The starting design is a 74-residue helical minibinder directed at a Sel1 repeat family protein from Rhodobacterales.

Target sequence: MKFFKFSYQGIPEAQFNLALLYSNGLGVPKNYRLALYWSWQAHLNNHETAINRVNIIYDLIDEKLRNSVAQTIIDEMLLIAQSGDRAAPLKLGTTYLGLFVEAQYKAAYLWLSISQAYGEERASAFMEEAASQMTLEEVLAQQEEAQKAFDSIIKND

Starting binder: DDDDDDEEIMEYLLKALRRAGKSVDDEEEREDVEEAQRLARAAAARGDVAGAQRAFERYIDRRFLRWRRRRRRR

The two are predicted to dock like this:
Amino acid sequence: MKFFKFSYQGIPEAQFNLALLYSNGLGVPKNYRLALYWSWQAHLNNHETAINRVNIIYDLIDEKLRNSVAQTIIDEMLLIAQSGDRAAPLKLGTTYLGLFVEAQYKAAYLWLSISQAYGEERASAFMEEAASQMTLEEVLAQQEEAQKAFDSIIKND
Amino acid sequence: DDDDDDEEIMEYLLKALRRAGKSVDDEEEREDVEEAQRLARAAAARGDVAGAQRAFERYIDRRFLRWRRRRRRR
């Protein structure tokens, strides 16, 4: 009970522990989908070893489930970003970049540029990674799309 | 109130980097965690919580990017 409450509050240690419970079936039925979900959430909240757990679980499940978990997290985080949460764009960008079987470089670039506009210095390295897989034409197009998304967020403010 | 939070944050960051150091699998990860530990300890000696946090976040990000590169090569 306590881990579930703190996990939804974004406490990385609780999220990591919940992932371990689902990964091993401790007090809950074993569930690799939920284990991946919570270990990635812990990673997004800066848990220092969550990425190791993500790697283990990622190799135990099929590509459809990998993408399904990634899309679930994106759908949830898009709502948070639209509400003006300034940390959500970085989380969106890194999820597009890392959790999908095939990285979504265009979407990652878009959200990382919004993250950078919010003053997040961490966004730069991830933007370089995404841009390195894109043409200049694609980068310029995503800059326009990022402007539209940013304007939509600010207008609702 | 901010001072209490800063002390707890610093303690957490230093502990987390120690835990990360114990989970190192290879030389590149070891070099990264040792650099992060050095930077965070120097920041702690100055009372610079923001600096320690940046060192920790840099380590997180570098570990993620390394995992990405290794997964792509497979």

All structures and binding effects described here are computed, and none has been measured.

The binder rests mainly on its third helix. There, F64 sits among target W40, H43, T94, G98 and F126, while W67 lies against target I51, V54, N55 and G98. Binder E57 and D61 form salt bridges with target R122, and binder R68 and R71 hydrogen-bond to the target backbone. From helix 1, A16, R19 and A20 gather around E48 in a target loop. This design serves as the current lead until a mutant improves on it.

## Mutant 1: D61Y

Binder D61, in helix 3, pairs with target R122 and touches target F126. The short version for D61Y: likely much worse binding. The mutant cannot be placed reliably on the target, so its contacts are unknown. Trading a compact, charged partner for a bulky neutral ring is a plausible cause.

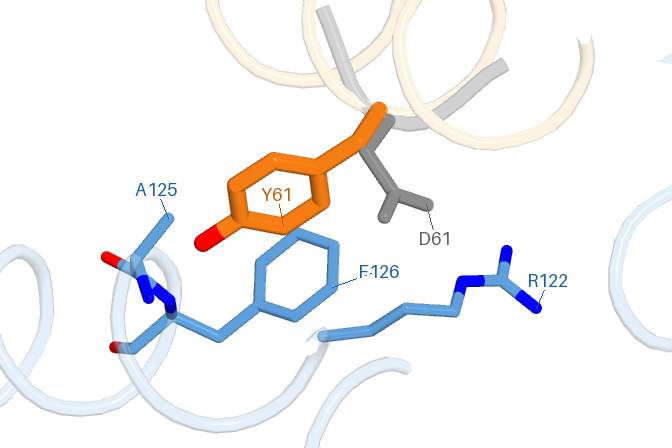
D61Y overlaid on the earlier design's pose, with the old side chain in gray, the new one in orange and target R122, A125 and F126 in blue. Throughout, dashed lines are the polar contacts of just the one model drawn; the description keeps to bonds found in a majority of the models.

## Mutant 2: E57V

One turn earlier, binder E57 lies along target R122 and forms a salt bridge with it. By the model's reckoning, the E57V variant is a weaker binder than the current lead. Valine still touches R122 without the charge pairing, and binder W67 gains contact with target W40. The loss may reflect valine's short reach and poor fit to a helix as much as the missing charge.

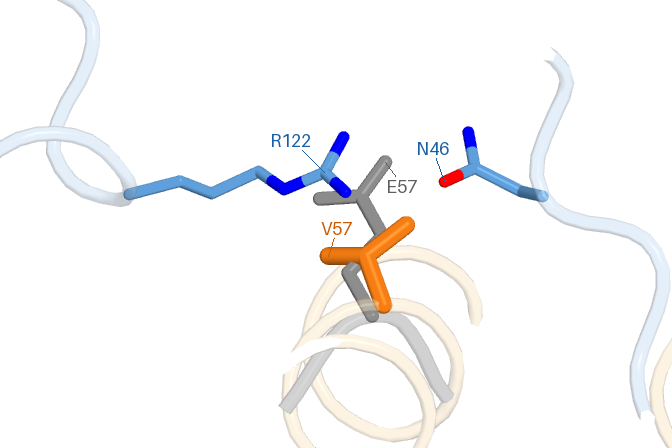
E57V with target N46 and R122.

## Mutant 3: R71L

Late in helix 3, binder R71 leans on target Y58 and hydrogen-bonds to the backbone of target G98. With R71L, the predicted affinity for the target falls sharply. No dependable binding arrangement emerges. A leucine side chain is shorter and cannot donate hydrogen bonds, which suggests that this site needs polar reach.

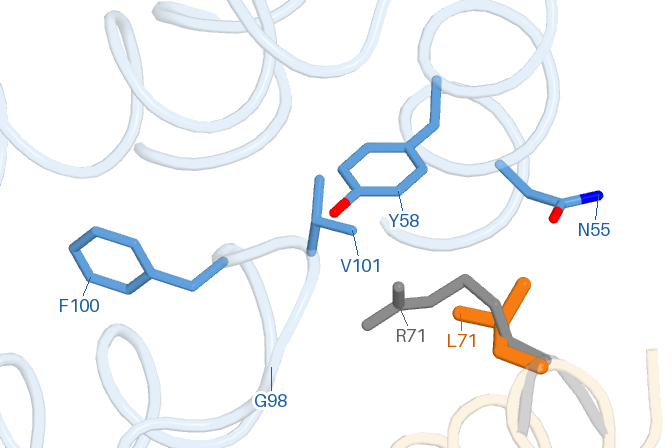
R71L overlaid on the earlier pose, with target N55, Y58, G98, F100 and V101.

## Mutant 4: A16K

Binder A16, in helix 1, offers only a methyl group to target E48. It seems from the modelling that A16K, placed in the current lead, is favorable to binding. Lysine keeps that contact and forms salt bridges with target E13 and E48, although binder R19 loses its own bridge to E48. A long, positive side chain probably suits this acidic patch. A16K is carried forward.

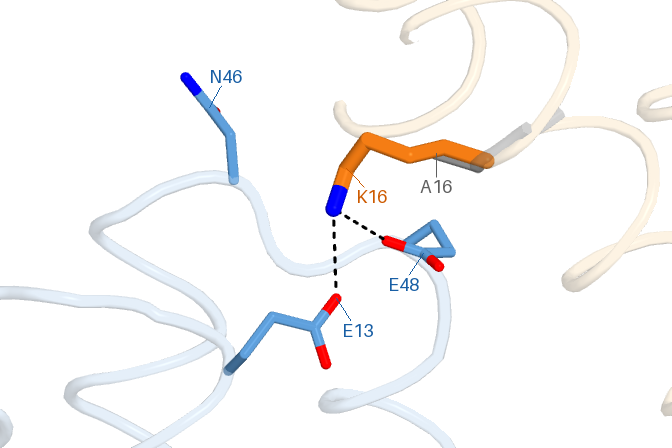
A16K with target E13, N46 and E48.

## Mutant 5: D61S

This mutation puts a small, neutral side chain in place of binder D61, which bridges to target R122 beside target F126. The complex bearing D61S is likely far looser than that of the current lead. Serine still touches F126 but loses the salt bridge, and a restored pairing of binder R19 with target E48 does not compensate. Since serine adds no bulk, the missing charge is the likelier explanation.

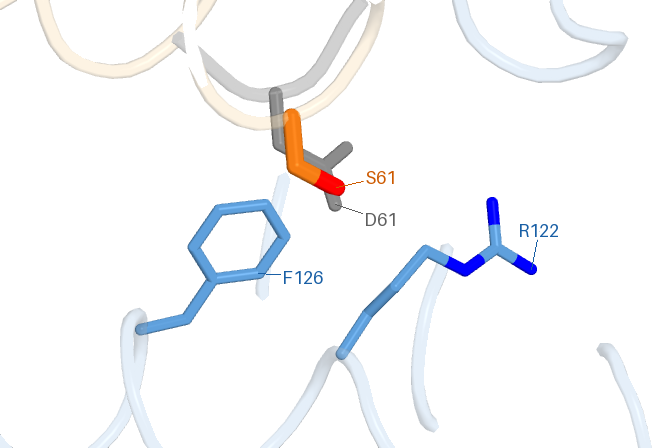
D61S with target R122 and F126.

## Mutant 6: L65R

Binder L65, in helix 3, rests against the ring of target F126. In short, L65R likely means much worse binding. The mutant's position on the target is too uncertain to read contacts from. Arginine may spoil a hydrophobic contact while adding charge to a helix already crowded with arginines.

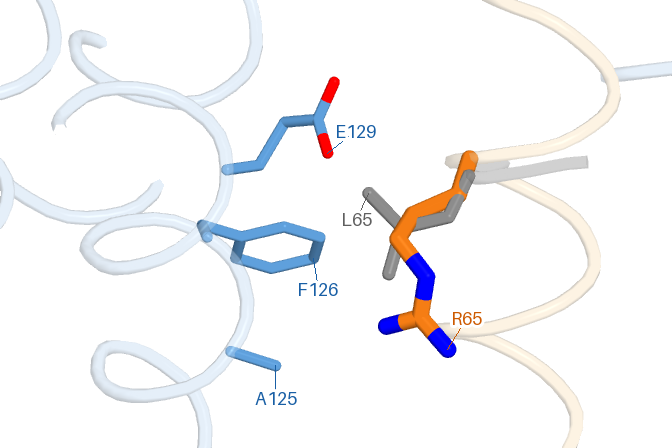
L65R overlaid on the earlier pose, with target A125, F126 and E129.

## Mutant 7: K16R

Binder K16 pairs with target E13 and E48, and arginine carries the same charge. As the model reckons it, the K16R variant binds about as well as the current lead. Arginine keeps the E48 bridge and exchanges the E13 bridge for a hydrogen bond to the backbone of target N46. The exchange appears to be even, and lysine stays.

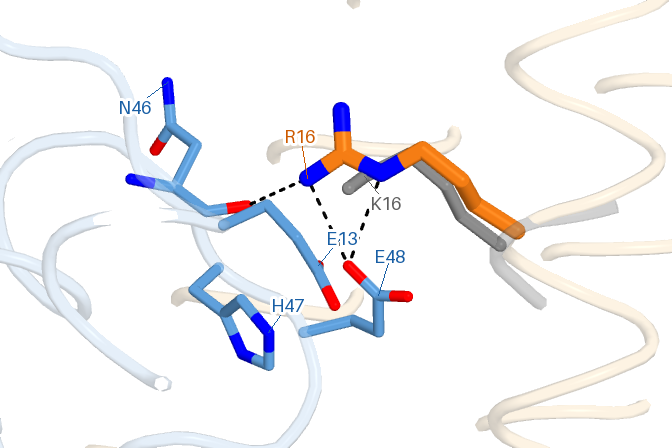
K16R with target E13, N46, H47 and E48.

## Mutant 8: R62K

Binder R62 belongs to helix 3 but has no lasting contact with the target. With R62K, the computed affinity stays about where it was. Lysine finds no partner either, though binder R19 regains its bridge to target E48. A conservative change off the binding face probably disturbs little, and it is not kept.

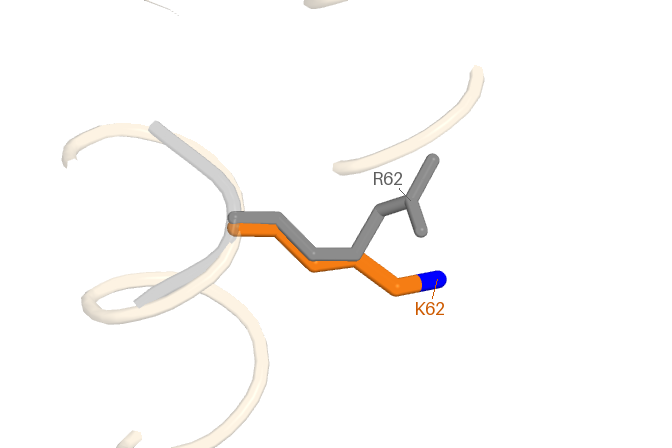
R62K, with no target residue near enough to draw.

## Mutant 9: R71W

In the current lead, binder R71 touches target Y58 and pairs with target D59, close to the like charge of target R66. The prediction suggests that R71W is strongly unfavorable to binding. Tryptophan keeps the Y58 contact but gives up the salt bridge, and binder R68 loses its hydrogen bond to target Y105. Taken with R71L, this implies that hydrophobic bulk cannot replace arginine's polar interactions, even when a nearby repulsion is removed.

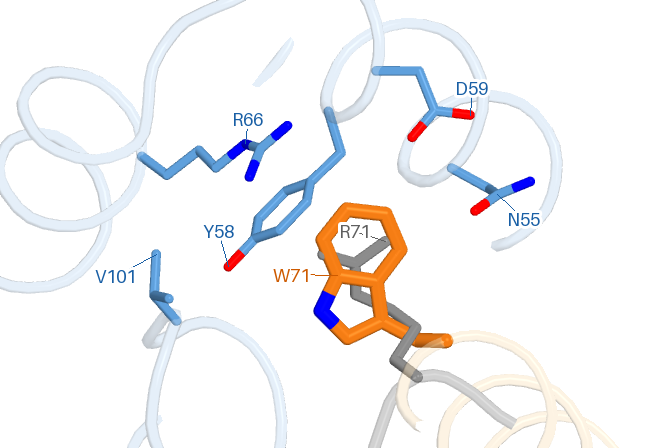
R71W with target N55, Y58, D59, R66 and V101.

## Mutant 10: A20V

Binder A20, in helix 1, sits against target E48. The complex formed with A20V is likely no different in strength from that of the current lead. Valine touches the same residue. Elsewhere, binder R69 gains a bridge to target E129, while binder R68 trades contacts with target L97, Y105 and E129 for a backbone hydrogen bond to target F100. These shifts may cancel out, and alanine remains.

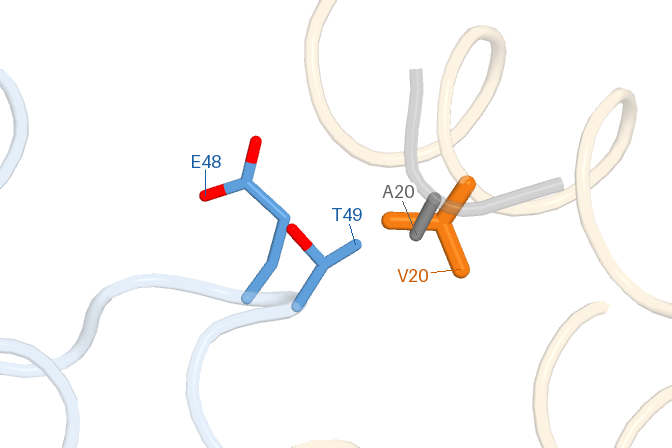
A20V with target E48 and T49.

## Mutant 11: Y12E

Binder Y12, in helix 1, makes no consistent contact with the target. The short version for Y12E: likely better binding. Glutamate makes none either, but the interface shifts. Binder R19 pairs with target E48, binder S23 hydrogen-bonds to target N52, and binder R68 bonds to the backbone of target G98. Meanwhile, binder K16 loses its E48 bridge, and R68 loses its packing against target L97 and its bond to target Y105. No direct contact explains the gain, so the effect may be indirect. Y12E joins A16K in the current lead.

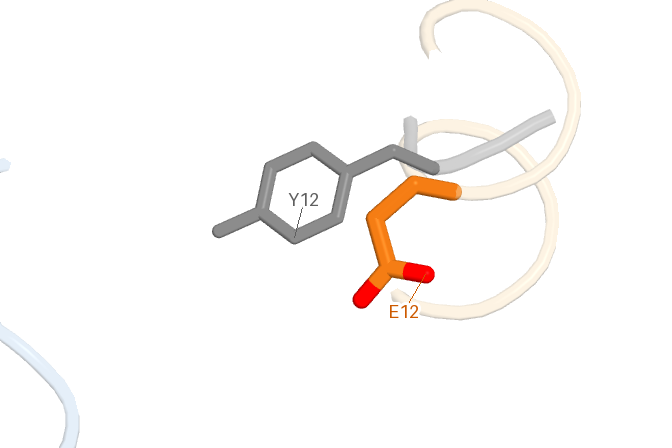
Y12E, with no target residue close enough to show.

## Mutant 12: E57M

Binder E57 still lies along target R122 and pairs with its charge. By the model's reckoning, the E57M variant is about as good a binder as the current lead. Methionine touches target N46 and R122 without a salt bridge, so that bridge appears dispensable. A long, helix-friendly side chain may compensate where valine, tried in an earlier lead, does not. Glutamate is retained.

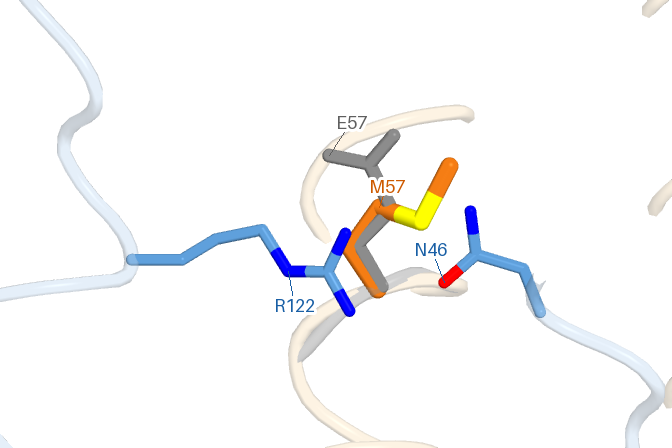
E57M with target N46 and R122.

## Mutant 13: F64M

At the center of the interface, binder F64 occupies a pocket lined by target W40, H43, T94, L97, G98 and F126. With F64M, the expected affinity is essentially unchanged. Methionine lets go of L97 and G98 but reaches target I51, and binder I60 gains contact with target N46. The pocket seems to accept a large hydrophobic group with or without a ring. Phenylalanine stays.

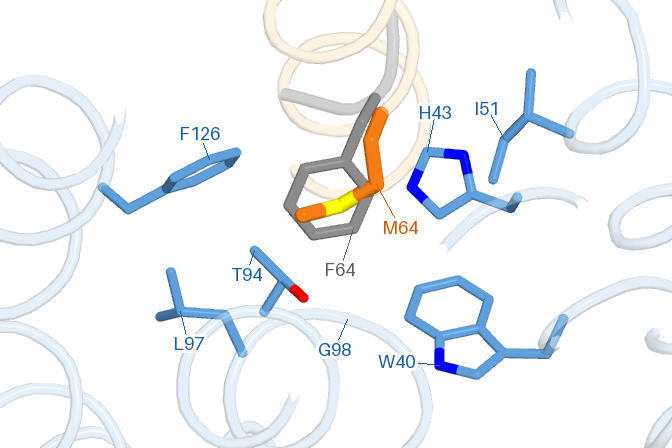
F64M with target W40, H43, I51, T94, L97, G98 and F126.

## Mutant 14: K16L

Binder K16 now touches target E48 without a steady salt bridge. Placed in the current lead, K16L seems highly unfavorable to predicted binding. The model settles on no trustworthy placement for this mutant. Lysine and arginine both suit the position and alanine is tolerated, so a bulky nonpolar group may be especially costly beside the target's acidic E13 and E48.

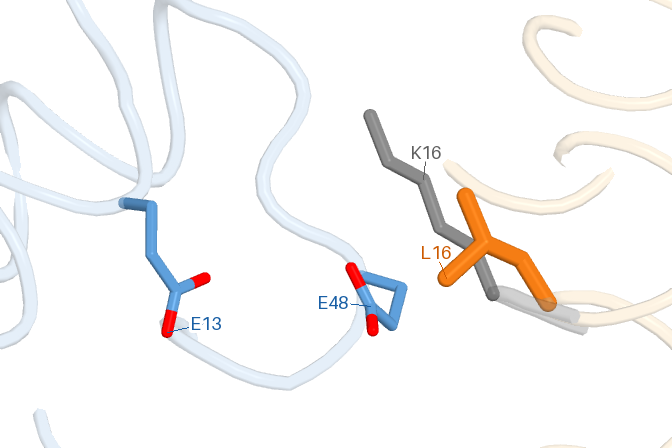
K16L with target E13 and E48.

## Mutant 15: D61N

Binder D61 pairs with target R122 next to target F126, and asparagine offers nearly the same shape without the charge. The complex carrying D61N is likely much looser than that of the current lead. Asparagine touches both residues but forms no salt bridge. Hydrogen bonds also disappear between binder S23 and target N52, and between binder R68 and the target backbone at G98 and F100. So close a substitution is good evidence that the charge itself matters.

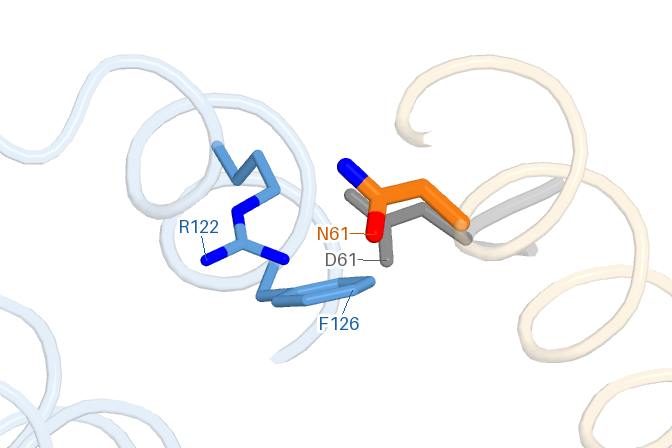
D61N with target R122 and F126.

## Mutant 16: F56Y

Binder F56, in helix 3, sets its ring against target E48. In brief, F56Y likely leaves binding unchanged. Tyrosine touches target N46 and E48 and hydrogen-bonds to both backbones and to the E48 side chain. The new bonds may only repay the cost of stripping water from these polar groups. The mutation is not adopted.

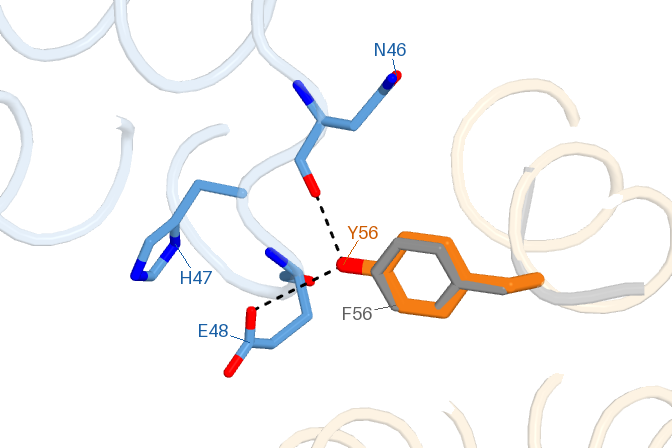
F56Y with target N46, H47 and E48.

## Mutant 17: R19Y

Binder R19, in helix 1, supplies the current lead's salt bridge to target E48. The model rates the R19Y variant a weaker binder than the current lead. Tyrosine holds no stable contact with the target, and the bond from binder S23 to target N52 is lost too. Arginine probably helps to hold this end of helix 1 against the target.

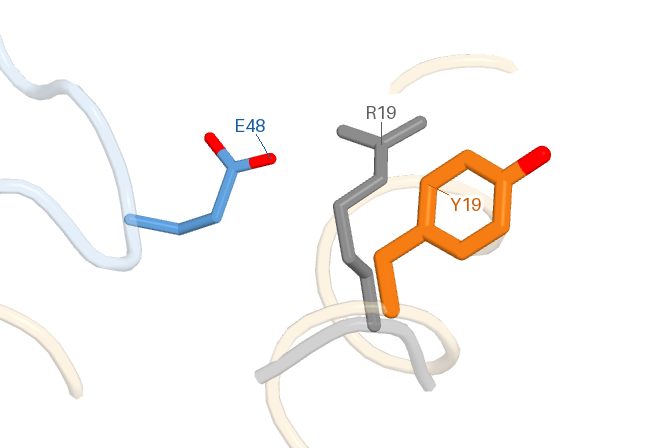
R19Y with target E48.

## Mutant 18: D61Y

Tyrosine again replaces binder D61, the partner of target R122 and F126, now in the Y12E+A16K background. With D61Y, the predicted affinity falls steeply. The ring touches target R122, A125 and F126, but neither it nor binder E57 forms a salt bridge to R122. Binder S23 and F64 lose contact with target N52 and L97, respectively. Added packing against target N46 and W40 apparently cannot make up for the lost charge pairing.

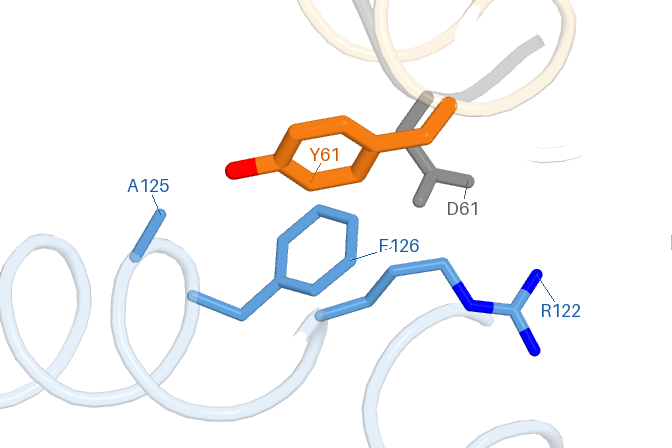
D61Y with target R122, A125 and F126.

## The resulting design

The best design overall is Y12E+A16K. It is predicted to bind far better than the starting design, and its interface is modelled with confidence.

Final binder: DDDDDDEEIMEELLKKLRRAGKSVDDEEEREDVEEAQRLARAAAARGDVAGAQRAFERYIDRRFLRWRRRRRRR

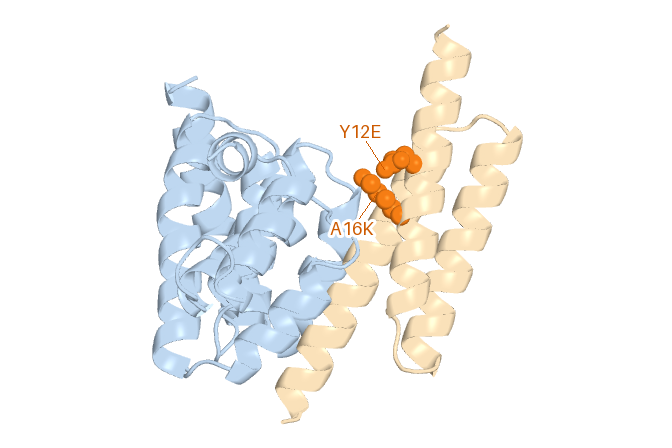
The final complex, with the target in pale blue, the binder in pale orange and the side chains changed by Y12E+A16K as orange spheres.

## What this target wants

The predictions favor a helix with a hydrophobic center and charged flanks. Binder position 64 takes phenylalanine or methionine in the pocket around target W40, H43 and F126, with binder L65 alongside. Binder W67 and R68 also make extensive contact, though neither is varied here. The clearest preference is for aspartate at binder position 61, facing target R122, where small, similar-sized and large neutral replacements all fare much worse. Binder position 71 favors arginine, which can lie against target Y58 while reaching polar partners such as target N55 and D59.

On helix 1, the predictions favor positive charge toward target E48, with lysine or arginine at binder position 16 and arginine at 19. Glutamate is preferred to tyrosine at 12, although it has no steady contact. There is some freedom at binder positions 20, 56 and 62, and 57 accepts methionine as well as glutamate.

The changes to avoid in the binder, by these predictions, are neutralizing 61, placing leucine at 16, tyrosine at 19 or a hydrophobic residue at 71, and putting valine at 57 or arginine at 65.